Mutations in a nanobody designed against a HicB-like antitoxin

The target is a HicB-like antitoxin domain-containing protein from the Parcubacteria group, or possibly one domain of it: MKQLIHQRWFPIVVEKDEDGFFVAVNPSLAGCYSQGKTIEEALVNVQEATELCLESVDEKEASRDTQVSVHLIAA

The starting nanobody, numbered sequentially along its chain, is: EVQLVESGGGLVQPGRSLTLSCAASGFLSSGQRLGWYRQAPGKQRELVAAIFAGGTHYADSVKGRFTISRDNAKNSIYLQMNSLRPEDTALYYCAAKDIGGNRRRYWGQGTQVTVSS

Folding the sequences together gives this model.
Amino acid sequence: MKQLIHQRWFPIVVEKDEDGFFVAVNPSLAGCYSQGKTIEEALVNVQEATELCLESVDEKEASRDTQVSVHLIAA
Amino acid sequence: EVQLVESGGGLVQPGRSLTLSCAASGFLSSGQRLGWYRQAPGKQRELVAAIFAGGTHYADSVKGRFTISRDNAKNSIYLQMNSLRPEDTALYYCAAKDIGGNRRRYWGQGTQVTVSS
């Protein structure tokens, strides 16, 4: 039986905003973001949002192996 | 673009209740943080209550007394304020913040709440 718990890794960007909320974004999936009053809450919530977003794409897109790197730049 | 209009403010006695309403012109999405803020004279504006897809949040000073709610059919949010105290006297603002995309925040003009004997 194919393992249904095969996991794809996603980069998550977390920023604290002016209200003291942590906003977590999954840049690999359109419209996939969440928030919380702690980093841990924001990450739990974006995990759920990621799983929901994956349900709305076909199986090929959901299992896509995307090469990702994260860079910080100054402006 | 979202425009927000608050109503329901007024003068009330301590211990009484008041409901604030915020009507939106334009789309309020489930991906926004909707909230009530207040500013008393000489103080900084503070978050009172927020509602978002992941839940609600309240300032410690209002927990158990204030309740934020949302009515999608009326495109509105509400603040039920119970057991009002003189310390709750402030100009109350409704706000919406886009969490995705452009991260814009939209403010209403404010409605005055005064709690006094």

All structures and effects on binding are computed predictions, presumably reasonable but not measured.

1. The first mutant combines Gly100Ala, Arg103Phe and Arg105Tyr in the nanobody's CDR3, and its predicted affinity is lower than that of the parent, here the starting design. In the parent, Arg103 forms a salt bridge with target Glu15, Arg105 pairs with target Glu18 and Asp19, and Gly100 only grazes target Tyr33. The mutant cannot be placed reliably on the target. Uncharged aromatic rings cannot replace salt bridges, which may explain the result.

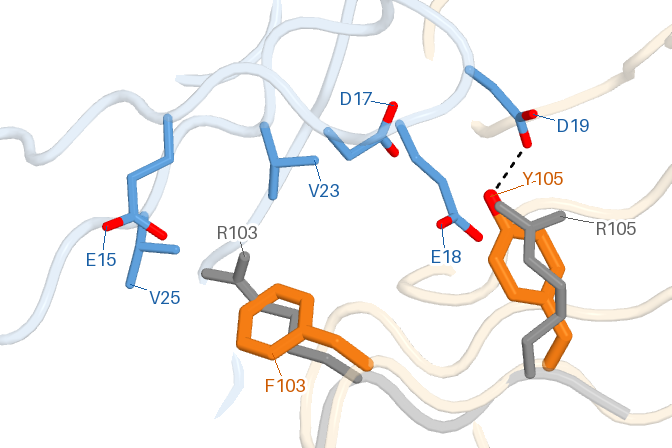
Arg105Tyr and Arg103Phe, with old side chains in gray, new ones in orange, and target residues including Glu15, Glu18 and Asp19 in blue. Here and below, any dashes link polar atoms that lie close in one sampled model; some don't hold up in repeat predictions, and the text doesn't count them.

2. Phe52Ser in CDR2 and Arg105Ile in CDR3 together weaken predicted binding. The parent's Phe52 lies against target Phe21 and Gln35, a surface that serine is probably too small to cover, while isoleucine offers no charge to target Glu18 and Asp19. Either loss could be responsible, and the mutant's own contacts are uncertain.

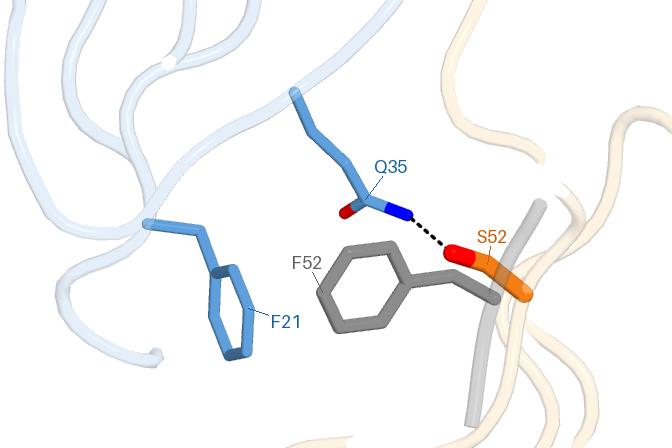
Phe52Ser beside target Phe21 and Gln35.

3. Arg33Asn in CDR1, with Phe52Ile and His57Trp in CDR2, is predicted to be damaging. Nanobody Arg33 makes salt bridges with target Asp17 and Asp19, hydrogen-bonds to Gln35 and rests against Phe21 and Gln35. Nanobody Phe52 and His57 also touch target Phe21, and His57 reaches target Lys37. No dependable complex emerges, perhaps because the short, neutral asparagine gives up the salt bridges while the packing around Phe21 also changes.

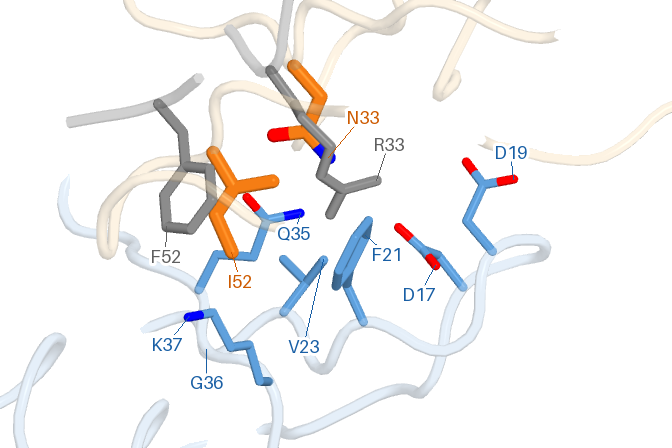
Arg33Asn and Phe52Ile near target Asp17, Asp19, Phe21 and Gln35.

4. With Gln32Leu, Gly54Leu and Arg103Ile, one mutation in each CDR, predicted affinity is much lower. The parent's Gln32 and Gly54 make only marginal contact with target Gln35 and Asn45, respectively, so the clearest loss is the salt bridge from Arg103 to target Glu15. The mutant's position is unresolved, however, and the leucines may also contribute.

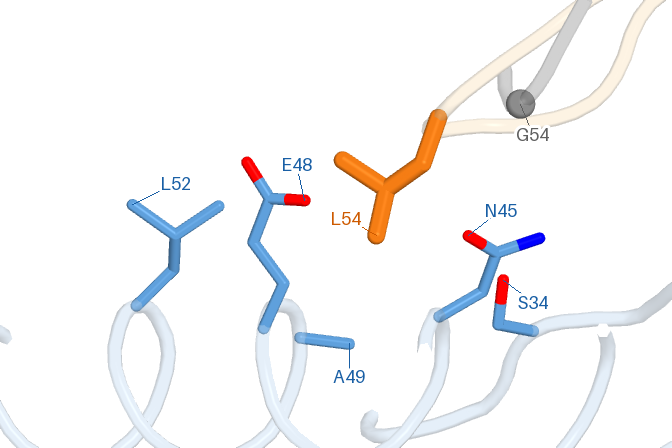
Gly54Leu with target Ser34, Asn45, Glu48, Ala49 and Leu52.

5. Phe52His and His57Leu in CDR2, plus Ile99Val in CDR3, give weaker predicted binding. In the parent, Ile99 sits against target Val23, Tyr33 and Gln35 on the β-strands, and both CDR2 rings meet target Phe21. A shorter side chain at 99, a more polar ring at 52 and no ring at 57 could loosen this packing, although there is no trustworthy model of the new contacts.

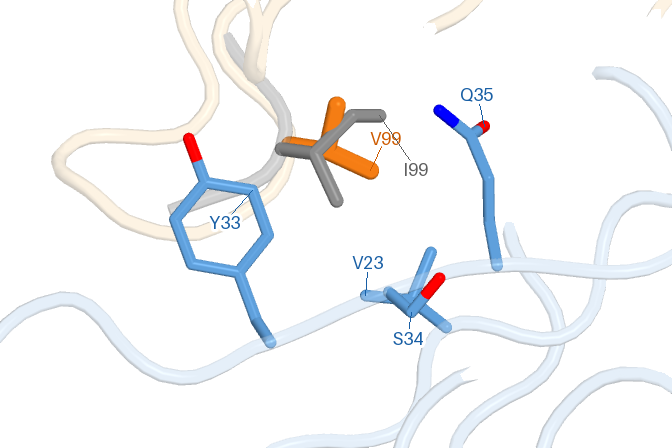
Ile99Val facing target Val23, Tyr33, Ser34 and Gln35.

6. The CDR3 pair Lys97Thr and Arg105Gly lowers predicted affinity. The parent's Lys97 leans on target Asp17 and forms a salt bridge with Glu18, while its Arg105 pairs with target Glu18 and Asp19. The mutant has no well-defined binding mode, plausibly because it withdraws two positive charges from this acidic stretch.

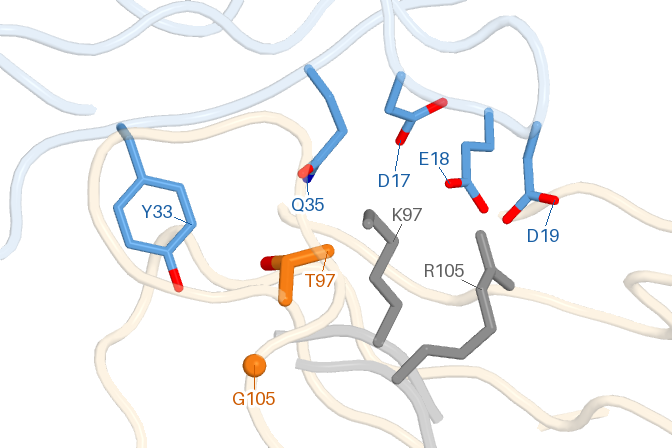
Lys97Thr and Arg105Gly with target Asp17, Glu18 and Asp19.

7. Arg33Tyr in CDR1 and Ala50Tyr in CDR2 are together predicted to be severely damaging. Tyrosine cannot reproduce the ionic bonds from nanobody Arg33 to target Asp17 and Asp19. The parent's Ala50 just reaches target Phe21, so a large ring there may crowd the interface. Both explanations rest on the parent's structure, since the mutant's placement is unreliable.

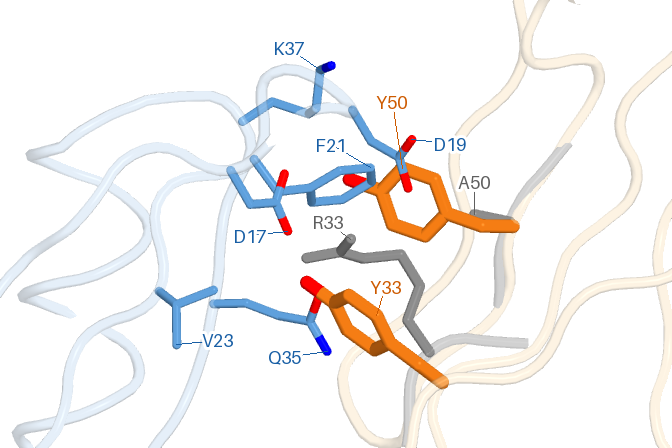
Arg33Tyr and Ala50Tyr superimposed on the parent's pose, with target Asp17, Asp19, Phe21 and Gln35.

8. A mutant carrying Gly54Asp in CDR2 and Asp98Ser and Arg103Ile in CDR3 has weaker predicted binding. In the parent, Gly54 brushes target Asn45 and Asp98 has no persistent partner on the target. The new contacts cannot be assigned, but this mutant shares with mutants 1 and 4 the loss of the salt bridge to target Glu15, which suggests that this bridge matters.

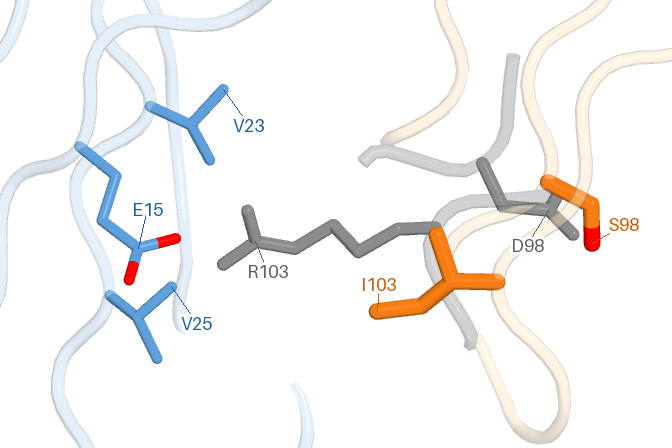
Arg103Ile and Asp98Ser superimposed on the parent's pose, with target Glu15, Val23 and Val25.

9. Thr56Pro in CDR2 and Asn102Asp in CDR3 are predicted to be tolerated, with affinity essentially unchanged. Neither original residue holds a contact with the target. Pro56 now lightly touches target Lys37, Asp102 stays unengaged, and nanobody Lys97 shifts from packing against target Asp17 to a salt bridge with it. Both mutated positions appear peripheral, and the parent is retained.

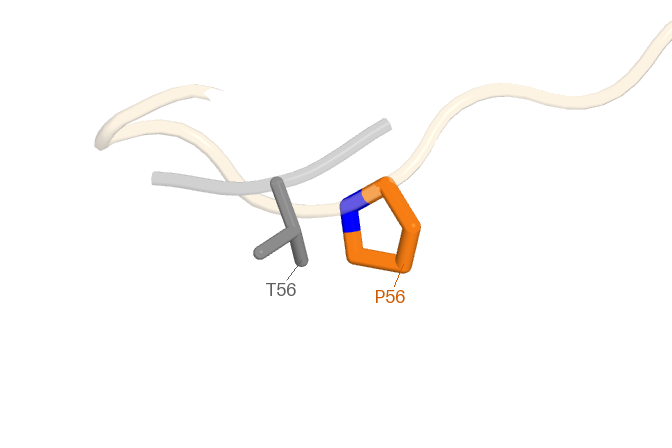
Thr56Pro, with no target residue near enough to be drawn.

10. The CDR2 mutations Gly54Leu and His57Trp leave predicted binding about the same. Leu54 packs against target Asn45, which glycine hardly reaches, and Trp57 keeps the histidine's contacts with target Phe21 and Lys37. Both sites seem to have room for larger side chains, which points toward the other mutations as the trouble in mutants 3 and 4. Neither change is carried forward.

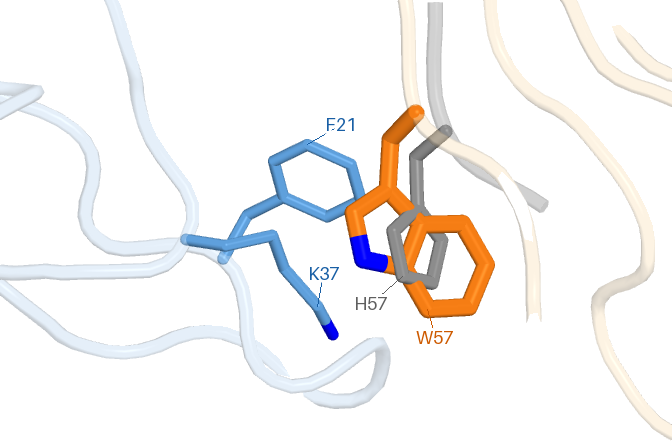
His57Trp beside target Phe21 and Lys37.

11. When Phe52His and His57Asp in CDR2 are combined with Ile99Lys in CDR3, predicted affinity is lower. The mutant adopts no reliable orientation. Judging from the parent, it would put one charge beside target Phe21 and another against target Val23 and Tyr33, where largely nonpolar surfaces would do little to compensate for the water those charges must shed.

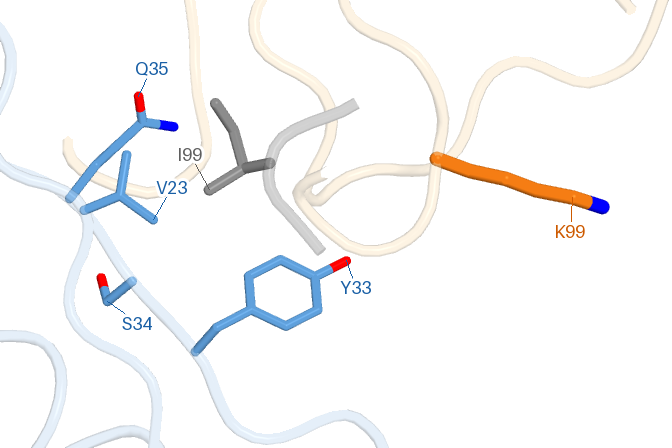
Ile99Lys superimposed on the parent's pose, with target Val23, Tyr33, Ser34 and Gln35.

12. Ser30Asp in CDR1 with Arg105Lys in CDR3 is predicted to be advantageous, and this mutant becomes the parent. Lys105 keeps the salt bridges with target Glu18 and Asp19, though not the arginine's packing against Glu18. Nanobody residue 30 makes no lasting contact before or after. Lysine evidently supplies a suitable charge, but the contacts do not explain the gain.

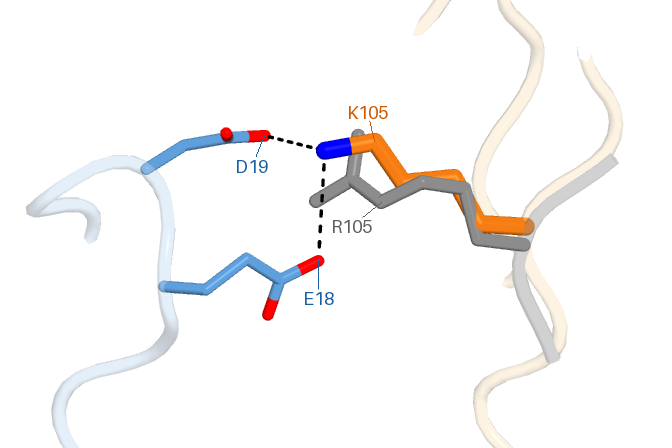
Arg105Lys next to target Glu18 and Asp19.

13. On the new parent, Ala50Ser and Phe52Ile in CDR2 and Lys97Arg in CDR3 make predicted binding much weaker. In this parent, Ala50 and Phe52 both lie against target Phe21, while Lys97 contacts target Asp17 and pairs with Glu18. The mutant's complex is too uncertain to interpret. Because charge is conserved, shape or polarity is the likelier cause, whether through the lost ring, the added hydroxyl or the bulkier arginine.

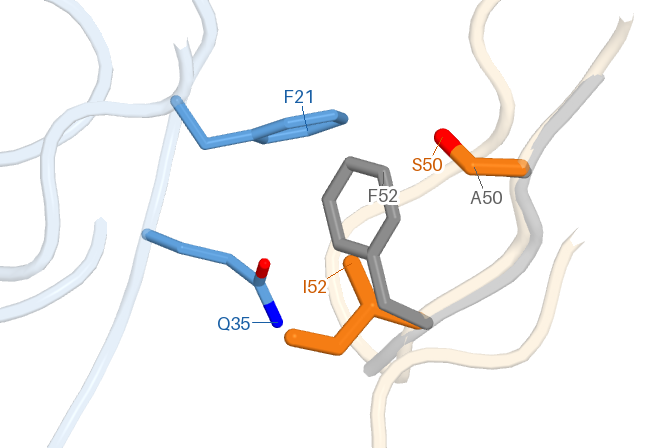
Phe52Ile and Ala50Ser superimposed on the parent's pose, with target Phe21 and Gln35.

14. Leu28Ile in CDR1, with Ile99Leu and the reversion Lys105Arg in CDR3, lowers predicted affinity. Nanobody residue 28 stays out of steady contact, and Leu99 meets target Val23, Tyr33 and Gln35 just as isoleucine does. Arg105 keeps the salt bridges and regains its packing against target Glu18, while nanobody Lys97 loses its packing against target Asp17. These small differences leave the result largely unexplained, although it agrees with mutant 12 in suggesting a preference for lysine at 105.

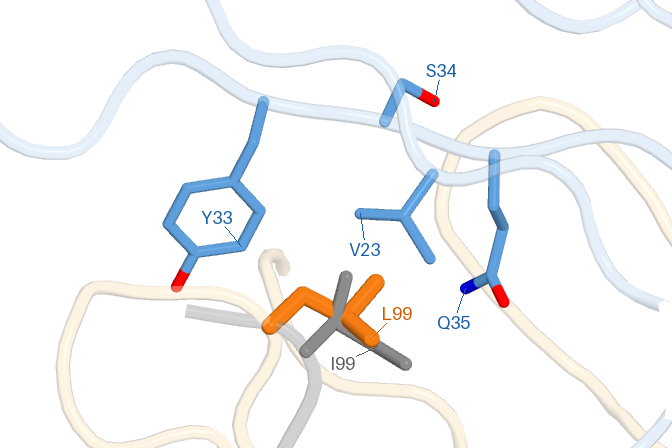
Ile99Leu facing target Val23, Tyr33, Ser34 and Gln35.

15. Arg33Lys in CDR1, together with Ile99Leu and Arg103Gln in CDR3, is predicted to be highly damaging. No credible pose is obtained. Lysine retains the charge at 33 but lacks the broad guanidinium group that probably lets arginine engage target Asp17, Asp19 and Gln35 at once. Glutamine also forfeits the salt bridge to target Glu15, so the loss cannot be assigned to one site.

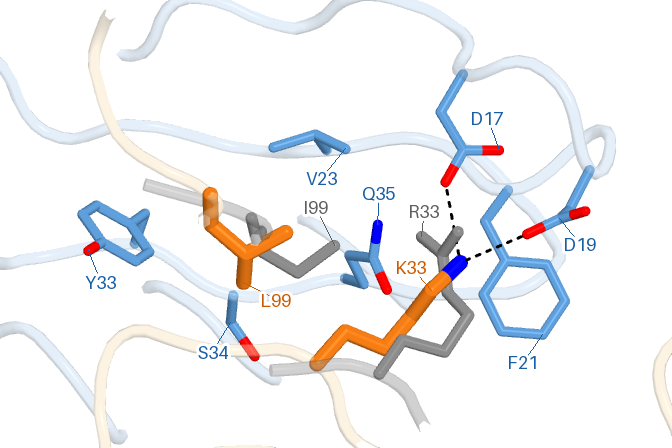
Arg33Lys and Ile99Leu with target Asp17, Asp19, Phe21, Val23, Tyr33 and Gln35.

16. For Arg33His in CDR1 with Ile99Tyr and Lys105His in CDR3, predicted affinity is far lower. Histidine is mostly uncharged at neutral pH, so the salt bridges from nanobody positions 33 and 105 to the target's Asp17 to Asp19 stretch are probably lost. Tyrosine may also be too large for the site by target Val23 and Tyr33. The mutant's own contacts remain undetermined.

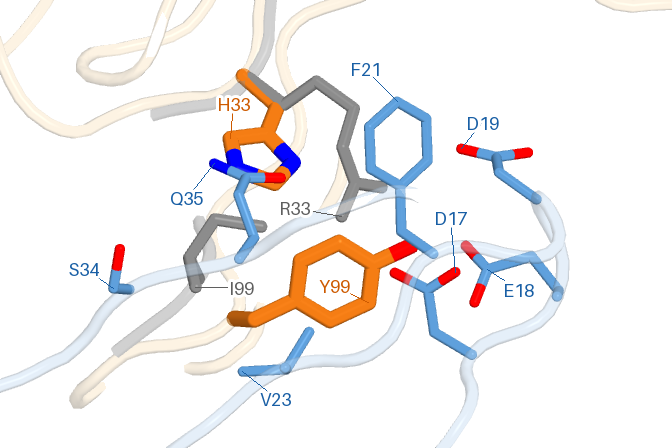
Arg33His and Ile99Tyr superimposed on the parent's pose, with target Asp17, Asp19, Phe21, Val23 and Gln35.

17. The CDR2 mutations Ala53Arg, Gly55Ser and Thr56Pro make predicted binding much stronger, and all three are kept. None of these positions steadily contacts the target in the parent. Arg53 now hydrogen-bonds to the backbone of target Tyr33, while Ser55 and Pro56 remain unengaged. Elsewhere in the nanobody, Phe52 moves from target Phe21 to Ser34, Ile99 leaves target Gln35, and Lys97 exchanges packing for a salt bridge with target Asp17. Thr56Pro and the same Lys97 shift bring no net gain in mutant 9, so the new hydrogen bond or a reshaped CDR2 is the more plausible cause, though no mutation is tested alone.

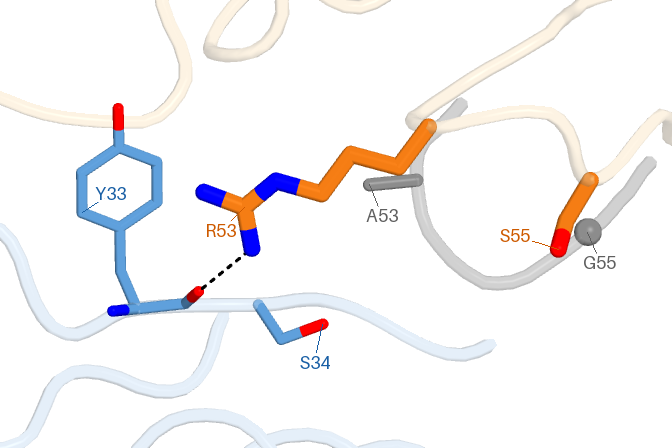
Ala53Arg and Gly55Ser with target Tyr33 and Ser34.

Mutant 17 is the best design overall, with much higher predicted affinity than the starting nanobody and an interface modelled with moderate confidence. It carries Ser30Asp, Ala53Arg, Gly55Ser, Thr56Pro and Arg105Lys, and its sequence is: EVQLVESGGGLVQPGRSLTLSCAASGFLSDGQRLGWYRQAPGKQRELVAAIFRGSPHYADSVKGRFTISRDNAKNSIYLQMNSLRPEDTALYYCAAKDIGGNRRKYWGQGTQVTVSS

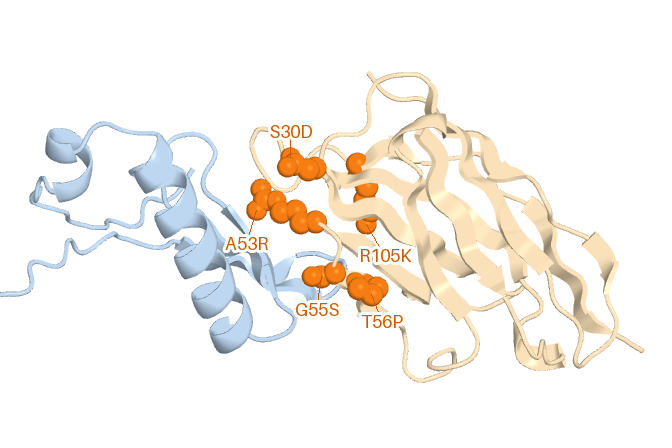
The final complex, with the target in pale blue, the nanobody in pale orange and side chains that differ from the start as orange spheres.

The predictions favor a binder that meets this target's acidic residues with positive charge. Nanobody Arg33, Lys97 and Lys105 share target Asp17, Glu18 and Asp19, supported by a hydrogen bond from framework Tyr37 to Asp19, while nanobody Arg103 pairs with target Glu15. Arginine appears suited to positions 33 and 103 and lysine to 97. Either can form the salt bridges at 105, with lysine possibly preferred.

On the target's strands, the predictions favor well-fitted packing. Nanobody Leu47, a small Ala50 and a ring at 57, histidine or tryptophan, surround target Phe21. In the final design, the aromatic Phe52 covers target Tyr33, Ser34 and Gln35, and the branched, nonpolar Ile99 meets target Val23 and Tyr33. The favored CDR2 also carries Ser55, Pro56 and an Arg53 long enough to hydrogen-bond to the target's backbone.

The changes to avoid, on these predictions, are removing positive charge at nanobody positions 33, 97, 103 or 105, replacing Phe52 or Ile99, enlarging Ala50, and placing charges against the target's nonpolar patch. Because every mutant combines mutations, each of these preferences is an inference.